# Fitting a minibinder to a DUF3846 protein

Covering a greasy surface releases water and generally favors association, but covering a charge is costly unless it finds a partner. This site, on a DUF3846 domain-containing protein from Bacillus cereus, presents both kinds of chemistry, mostly along β-strands. Here a 72-residue minibinder is edited against it, and each mutant is compared with the current lead, the best design so far. Every structure and binding outcome is a prediction from a modeled interface, with nothing measured.

Target sequence: MKNYIRVVLVEAGNPEIKIIEKWEHTLDTVQQFVGGMIQPIRVNSSVTLWMNEEGKMQQLEPNFNLLNKEGVPVDTVVGNVIIAGTNSEGDDVSLTDEEIELLQERFINRHMFQL

Starting binder: MRGEAKRYLRLAVRDPDGEIKYLVTAFVDADGRIVRVTAVAGDAPPFSPPMSLAELSEEDRRLVLEAVRRAQ

Structure prediction before any mutation:
Amino acid sequence: MKNYIRVVLVEAGNPEIKIIEKWEHTLDTVQQFVGGMIQPIRVNSSVTLWMNEEGKMQQLEPNFNLLNKEGVPVDTVVGNVIIAGTNSEGDDVSLTDEEIELLQERFINRHMFQL
Amino acid sequence: MRGEAKRYLRLAVRDPDGEIKYLVTAFVDADGRIVRVTAVAGDAPPFSPPMSLAELSEEDRRLVLEAVRRAQ
Repeated sequence: MKNYIRVVLVEAGNPEIKIIEKWEHTLDTVQQFVGGMIQPIRVNSSVTLWMNEEGKMQQLEPNFNLLNKEGVPVDTVVGNVIIAGTNSEGDDVSLTDEEIELLQERFINRHMFQL
Repeated sequence: MRGEAKRYLRLAVRDPDGEIKYLVTAFVDADGRIVRVTAVAGDAPPFSPPMSLAELSEEDRRLVLEAVRRAQ
């Protein structure tokens, strides 16, 4: 069965993030969007970033920097990113309204994502 | 598109206290055979890089693989 969830897309080179209400959630769609093997990176207990595992090796376009709570850059994210929810069982689920608002706030500066 | 993997599973592997020991993403082929695994320790800081099966202890590798098979 196909799984449709609400996600945020953060495309390298696009100044605006995109909220997709019904993202078709499959290995194939995620791989096609990021352009290769996918890697999940945990933001917090309920939010995951999906990106190209080999993005730096493939020299994909820089997208945004990850900053810790102190505002110190800790990594650069390259290529397209899908942000999805994760429940306590580990399943991918829709982002909540509160998580969407948080992501919109965090990406006010589109090139930095601070914890 | 290449490939061995046709889908992925995500699951929480828990210790006896009920806490998440690993948050696991398992990539499987059409027959359900495991192609690749990523694991993040439940207490890892945000943005921590995931571990591969090879980076897990032998005991934890068995625990993770059993959990993946059971979830299929």

## The second and third strands

Is the Arg36Ile mutant predicted to bind more or less avidly than the starting design? Far less avidly. In its third strand, the binder's Arg36 rests on target Met37, hydrogen-bonds to the Ile38 backbone and forms a salt bridge with Glu53. Isoleucine can supply neither polar interaction, which may explain why no reliable complex emerges.

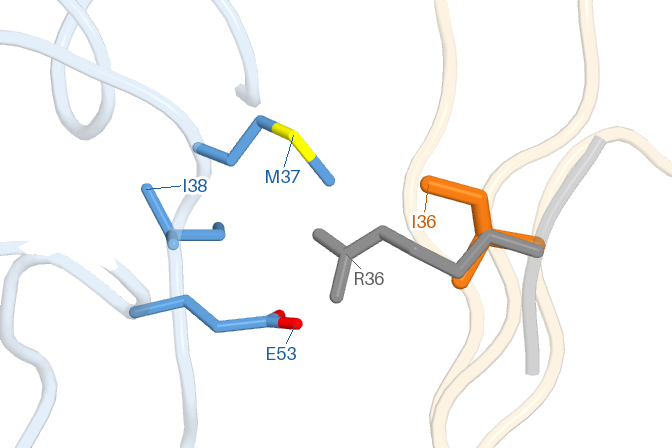
Arg36Ile is overlaid on the earlier pose near target Met37, Ile38 and Glu53, with the old side chain gray, the new one orange and target residues blue. These views use one predicted model apiece and draw its polar contacts as dashes; the text goes by what most predictions agree on, which may be fewer bonds.

Does Leu23Val tend to improve or spoil modeled binding? It improves it, and the mutant becomes the current lead. The binder's Leu23, in the second strand, grazes target Thr86 and Gly90, while valine grazes only Gly90. Elsewhere, binder Ile20 gains contact with target Ser88, and binder Val40 and Ala44 engage target Arg42, although binder Pro46 leaves target Leu115. Valine branches at its β-carbon, a shape that suits strands, so it may help the binder's sheet settle.

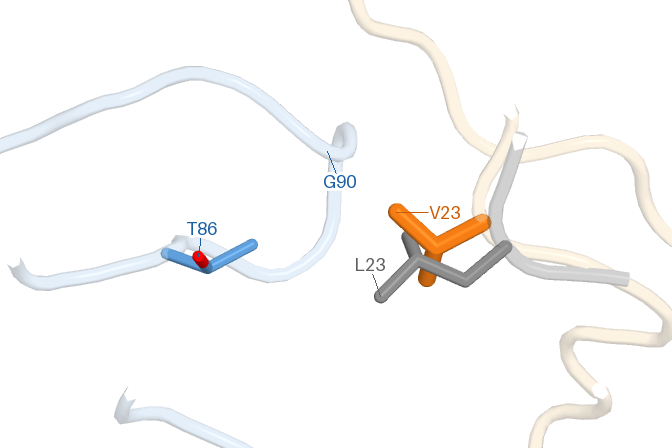
Leu23Val is shown with target Thr86 and Gly90.

## The loop beyond the third strand

What would you expect Thr38Asn with Phe47Trp to do to binding? Probably weaken it greatly. The binder's Phe47 nestles among target Ile41, Val43, Leu49, Leu66, Phe113 and Leu115, and its backbone bonds to that of Arg42. Tryptophan loses this bond and lies against target Asn68, Val74 and Leu115, perhaps too bulky for the original pocket. Binder position 38 trades contact with target Pro40 for a hydrogen bond to Glu53. The binder also shifts, and either edit could be responsible.

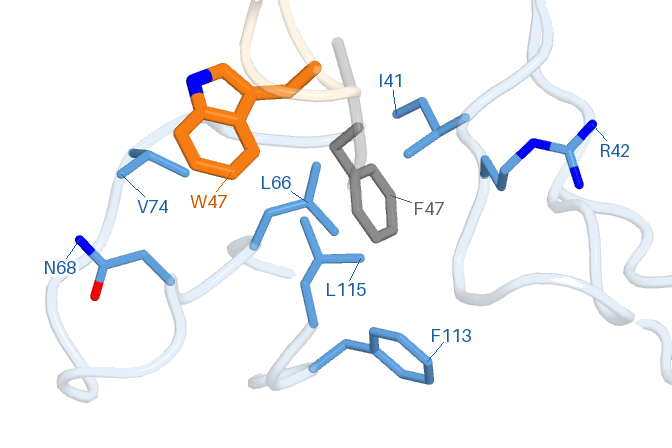
Phe47Trp is shown with target Ile41, Arg42, Leu66, Asn68, Val74, Phe113 and Leu115.

How does the mutant with Gly42Ile and Phe47Tyr stack up against the current lead? It is predicted to fall behind. Binder position 42 only brushes target Arg42, before and after. Tyrosine keeps the backbone bond and adds a hydrogen bond to target Asp75, but leaves Val43, Leu49 and Phe113. Its hydroxyl may draw the ring away from that greasy patch, though replacing a flexible loop glycine could also cost something.

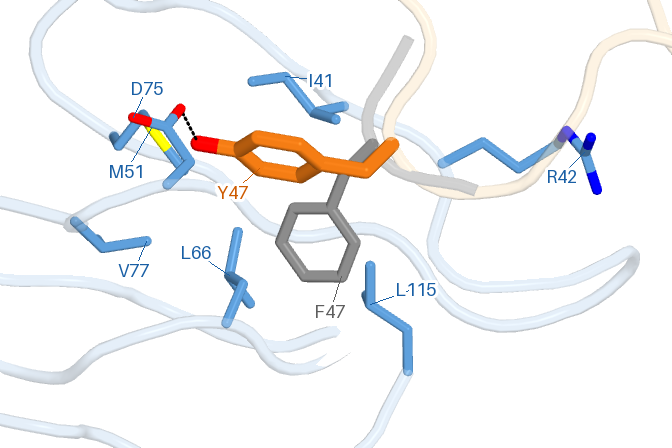
Phe47Tyr is shown with target Ile41, Arg42, Met51, Leu66, Asp75, Val77 and Leu115.

## The N-terminal end and the strand margins

With Ala5Pro, does the modeled binder become less sticky? No, it becomes stickier, and this mutant takes over as the current lead. In a loop ahead of the first strand, the binder's Ala5 hardly reaches target Leu27, whereas proline sits against it. The ring plausibly adds nonpolar contact while stiffening the loop. Farther off, the backbone of binder Gly42 gains a hydrogen bond to target Arg42.

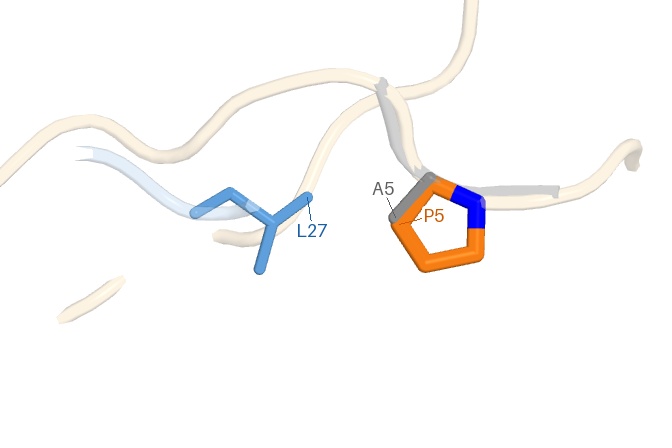
Ala5Pro is shown with target Leu27.

Is Ala12Val predicted to weaken binding? Yes, it is. The binder's Ala12, in the first strand, touches target Glu89 and shares a backbone hydrogen bond with it. Valine keeps the touch but loses the bond, perhaps because its bulk holds the backbones apart. Binder Arg14 gains a salt bridge with target Glu89, but the bonds from binder Arg10 to target Thr48 and binder Gly42 to target Arg42 disappear.

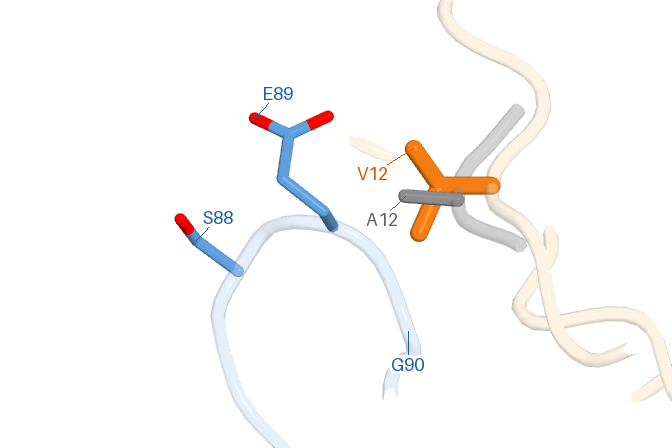
Ala12Val is shown with target Ser88, Glu89 and Gly90.

Should a mutant carrying Ala12Ser and Pro45Leu bind more or less avidly than the current lead? Much less avidly, by prediction. Serine loses alanine's hold on target Glu89, and leucine loses the loop proline's faint contact with target Arg42. Binder Arg10 also gives up its bonds to target Thr86 and Gly90, and binder Arg14 its bond to Ser88. The first strand seems to loosen, but the two edits cannot be separated.

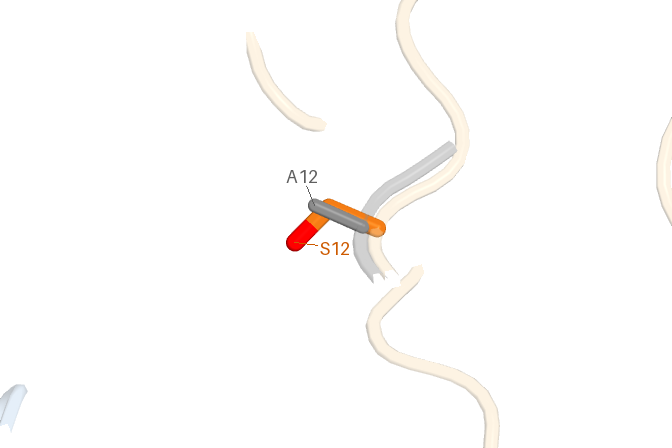
Ala12Ser is shown with the old binder overlaid on the new pose and no target residue near enough to draw.

Is Ala41Glu expected to improve or spoil binding? It is expected to spoil it badly. Either side chain at this third-strand position only skims target Arg42, so the opposite charges form no salt bridge. Instead the binder shifts, and its Arg10 leaves target Thr86, Gly90 and Asp92 and ends up near the like charge of Arg42. The local contacts do not explain what drives the move.

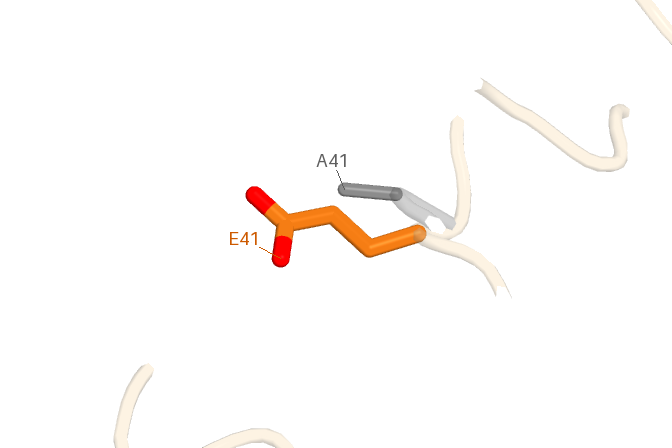
Ala41Glu is shown with the old binder overlaid on the new pose and no target residue within drawing range.

What is Ala12Pro likely to do to binding strength, if anything? Probably weaken it. Proline still touches target Glu89, but the backbone hydrogen bond is gone, and binder Ile20 loses target Ser88. Proline has no amide hydrogen and fits strands poorly. As with valine, side-chain contact appears unable to make up for the lost backbone pairing.

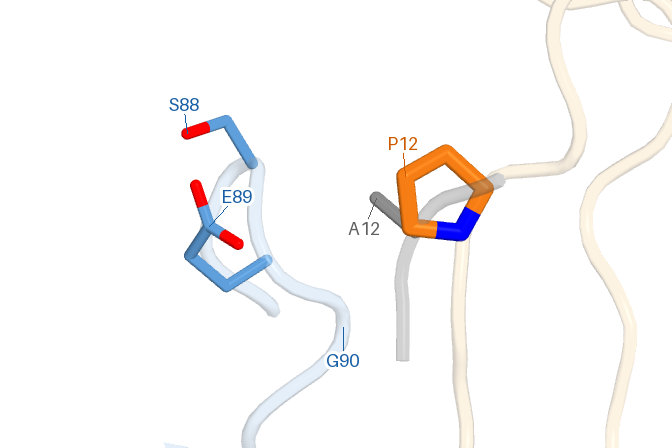
Ala12Pro is shown with target Ser88, Glu89 and Gly90.

## Around target Leu27, Ile41 and Trp50

Where does the mutant with Tyr8Lys and Pro50Ile stand against the current lead? Far behind in the prediction, with no dependable pose. The binder's Tyr8, in the first strand, covers target Leu27, Ile38 and Trp50 and hydrogen-bonds to His25 and Asp92. Its loop residue Pro50 rests on target Gln39 and Ile41. Lysine would bring a charge onto a greasy patch, and isoleucine would free the loop's backbone, so either might do the damage.

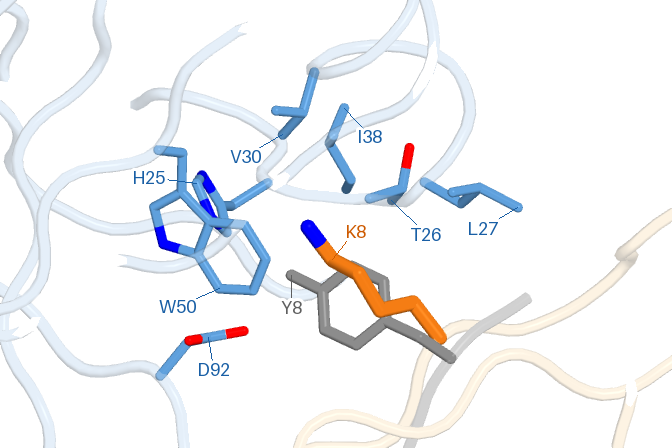
Tyr8Lys is overlaid on the earlier pose near target His25, Thr26, Leu27, Val30, Ile38, Trp50 and Asp92.

Do Ala12Val and Phe47Leu together make the binder less sticky? No, it is predicted to be about equally sticky, and the current lead stays. The binder shifts, taking its residue 12 from target Glu89 to the fringe of Arg42. Leucine loses phenylalanine's backbone bond, keeps target Ile41 and Leu66, and reaches Met51, Asp75, Thr76 and Val77. Binder Arg10 loses its salt bridge with target Asp92, while binder Arg7 gains one with Asp91. Since Ala12Val alone is unfavorable, the new arrangement seems to compensate, which says little about leucine in the original pose.

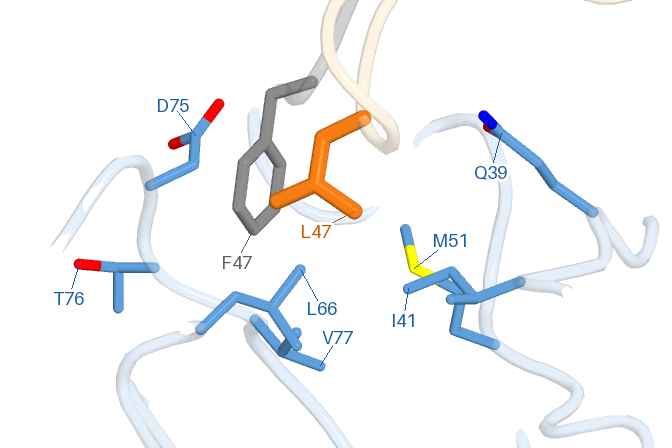
Phe47Leu is shown near target Gln39, Ile41, Met51, Leu66, Asp75, Thr76 and Val77, with the old binder overlaid on the new pose.

Does Phe27Pro weaken modeled binding? Yes, severely, and no trustworthy complex forms. The binder's Phe27 extends from the second strand onto target Leu27 and Ile38. Proline would both remove that broad nonpolar cover and interrupt the strand's hydrogen bonding, so the loss may involve the fold as well as the interface.

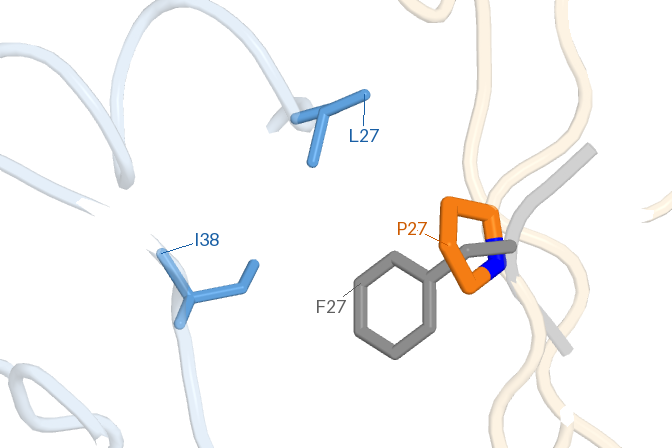
Phe27Pro is overlaid on the earlier pose near target Leu27 and Ile38.

Is the mutant with Arg10Gly and Arg14Tyr predicted to bind more or less avidly? Far less avidly, without a credible pose. The binder's Arg10 lies on target Trp50, hydrogen-bonds to Thr48, Thr86 and the Gly90 backbone, and pairs with Asp92. Binder Arg14, along the same strand, bonds to the target's Ser88 backbone. Glycine can replace none of Arg10's side-chain work, making it the likelier cause, though neither edit is tested alone.

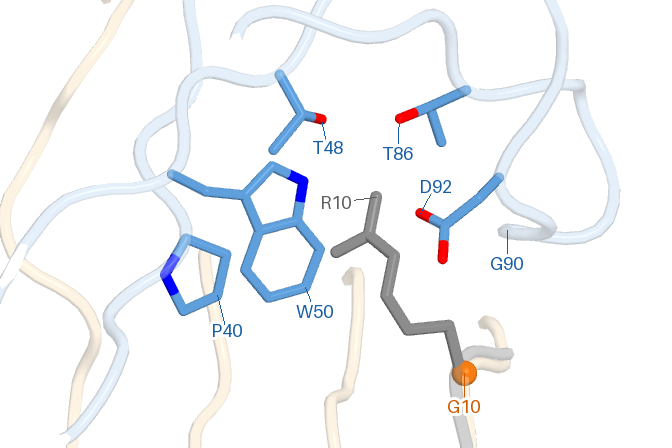
Arg10Gly is overlaid on the earlier pose near target Pro40, Thr48, Trp50, Thr86, Gly90 and Asp92.

## The loop facing target Arg42

Does Ala44Glu tend to improve or spoil predicted binding? It spoils it heavily, leaving no convincing pose. The binder's Ala44 hydrogen-bonds to target Arg42 through its backbone, so a nearby positive charge need not mean there is a place for an acid. A longer side chain may disturb this stretch of loop.

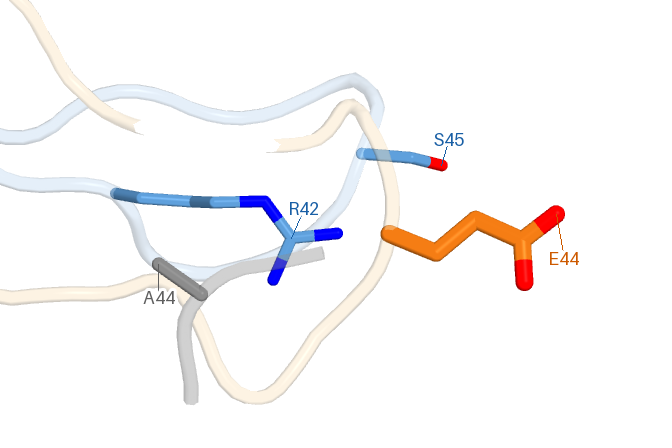
Ala44Glu is overlaid on the earlier pose near target Arg42 and Ser45.

What would you expect from Ala44Leu combined with Pro50Met? Probably much weaker binding. Leucine preserves the backbone bond to target Arg42, and methionine adds target Pro40 to proline's contacts with Gln39 and Ile41. However, binder Phe47 loses target Phe113, and binder Arg10 loses its bond to Gly90. These modest changes do not fully explain the drop, though either edit might reshape the loop.

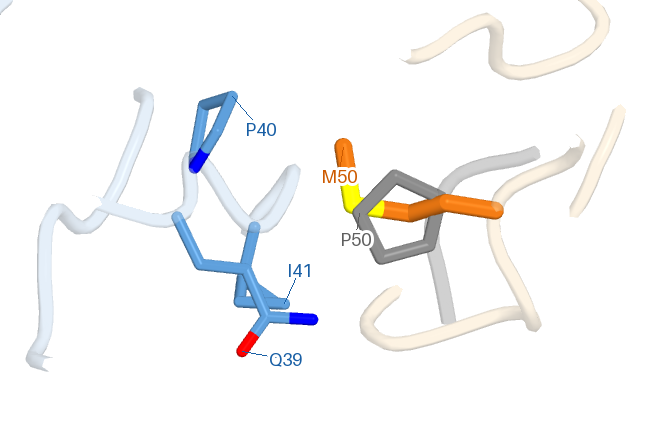
Pro50Met is shown with target Gln39, Pro40 and Ile41.

## Across the sheet and its adjoining loop

How does the Tyr8Leu mutant compare with the current lead? It is roughly level in predicted binding and is not carried forward. Leucine still covers target Leu27 and Trp50, but gives up Ile38 and tyrosine's hydrogen bonds to His25 and Asp92. This suggests that nonpolar cover matters more here than the hydroxyl does.

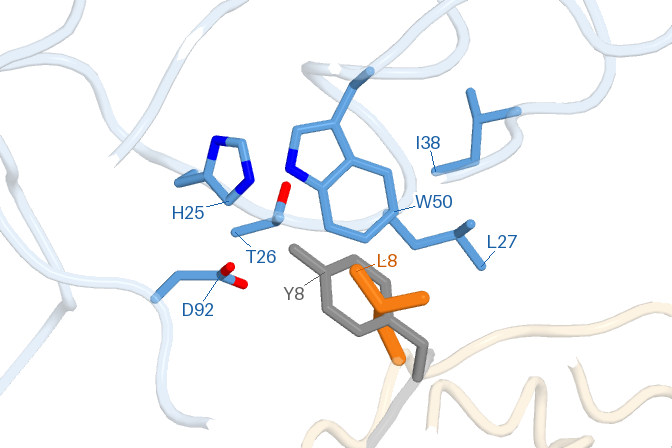
Tyr8Leu is shown with target His25, Thr26, Leu27, Ile38, Trp50 and Asp92.

With Val23Ile and Ala41Pro, is the binder expected to become less sticky? No, it is predicted to be stickier, and the pair gives the new current lead. Isoleucine keeps valine's β-branch and turns a glancing contact with target Gly90 into a firm one. Proline, like alanine, only skims target Arg42, but might steady the backbone leading into the loop. Neither edit can be credited alone.

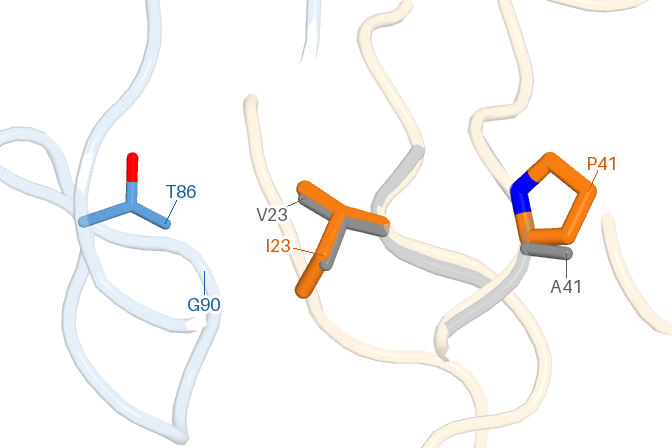
Val23Ile and Ala41Pro are shown with target Thr86 and Gly90.

On this current lead, is Ala44Glu predicted to weaken binding? Yes, greatly. This time a pose forms, and glutamate keeps the backbone bond to target Arg42 without making a salt bridge. Binder Gly42 loses its bond to that arginine, and binder Phe47 slides from target Ile41 and Leu49 toward Val74 and Gln114. A larger residue at 44 thus seems to unsettle the loop that positions the ring.

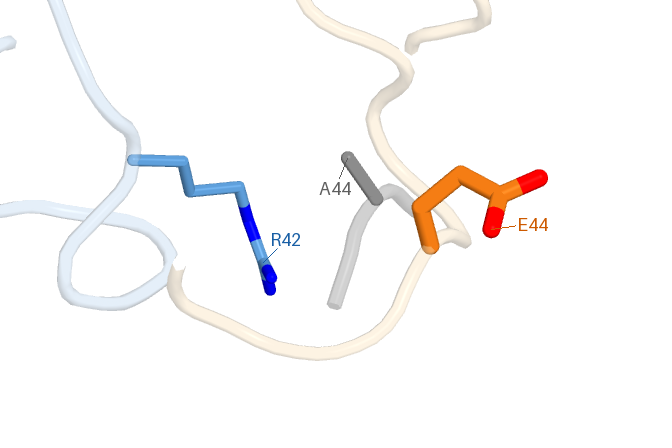
Ala44Glu is shown with target Arg42.

Should the mutant with Arg36Glu and Phe47His bind more or less avidly? The prediction is far less avidly, with no reliable complex. Glutamate would put a like charge where the binder's Arg36 pairs with target Glu53. Histidine would put a smaller, polar ring among target Ile41, Val43, Leu66 and Phe113. Either mismatch could be enough.

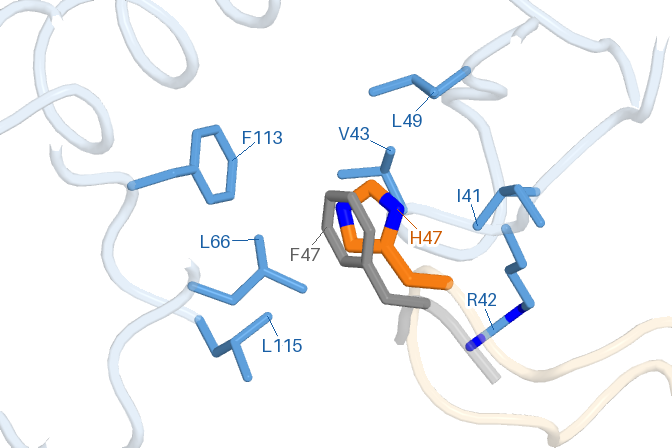
Phe47His is overlaid on the earlier pose near target Ile41, Arg42, Val43, Leu49, Leu66, Phe113 and Leu115.

## What the target favors

The best design overall carries Ala5Pro, Leu23Ile (by way of valine) and Ala41Pro. Its interface is confidently modeled, and it is predicted to bind far better than the starting design.

Final binder: MRGEPKRYLRLAVRDPDGEIKYIVTAFVDADGRIVRVTAVPGDAPPFSPPMSLAELSEEDRRLVLEAVRRAQ

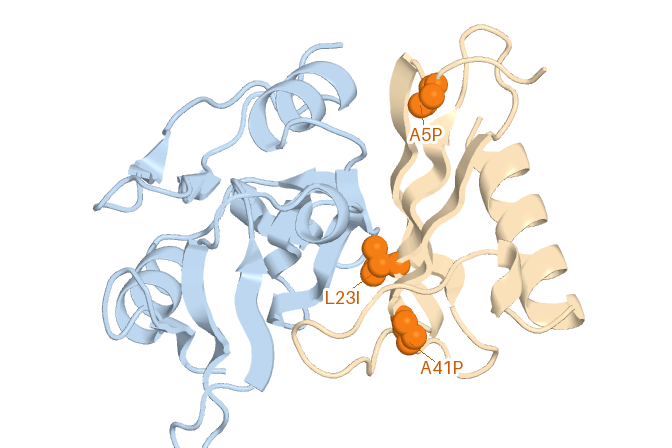
The final complex has the target in pale blue, the binder in pale orange and the side chains that differ from the start as orange spheres.

The predictions favor nonpolar cover in two places. Binder Pro5, Tyr8 and Phe27 cover the patch around target Leu27, and leucine serves about as well at 8. Binder Phe47 fills the pocket around target Ile41, Leu66 and Phe113, with binder Pro50 alongside. Larger or more polar rings at 47 fare poorly, though always alongside another edit.

They also favor arginine at binder position 36, facing target Glu53 and the Ile38 backbone, and probably at 10, facing target Trp50 and Asp92. Alanine suits binder positions 12 and 44, whose backbones bond to target Glu89 and Arg42. At the margins, a β-branched residue does well at 23, and proline at 41 does well in company with Ile23.

The changes to avoid are glutamate at 41 or 44 despite the nearby target arginine, proline at 12 or 27, and extra bulk that disturbs the backbone hydrogen bonds in this pose.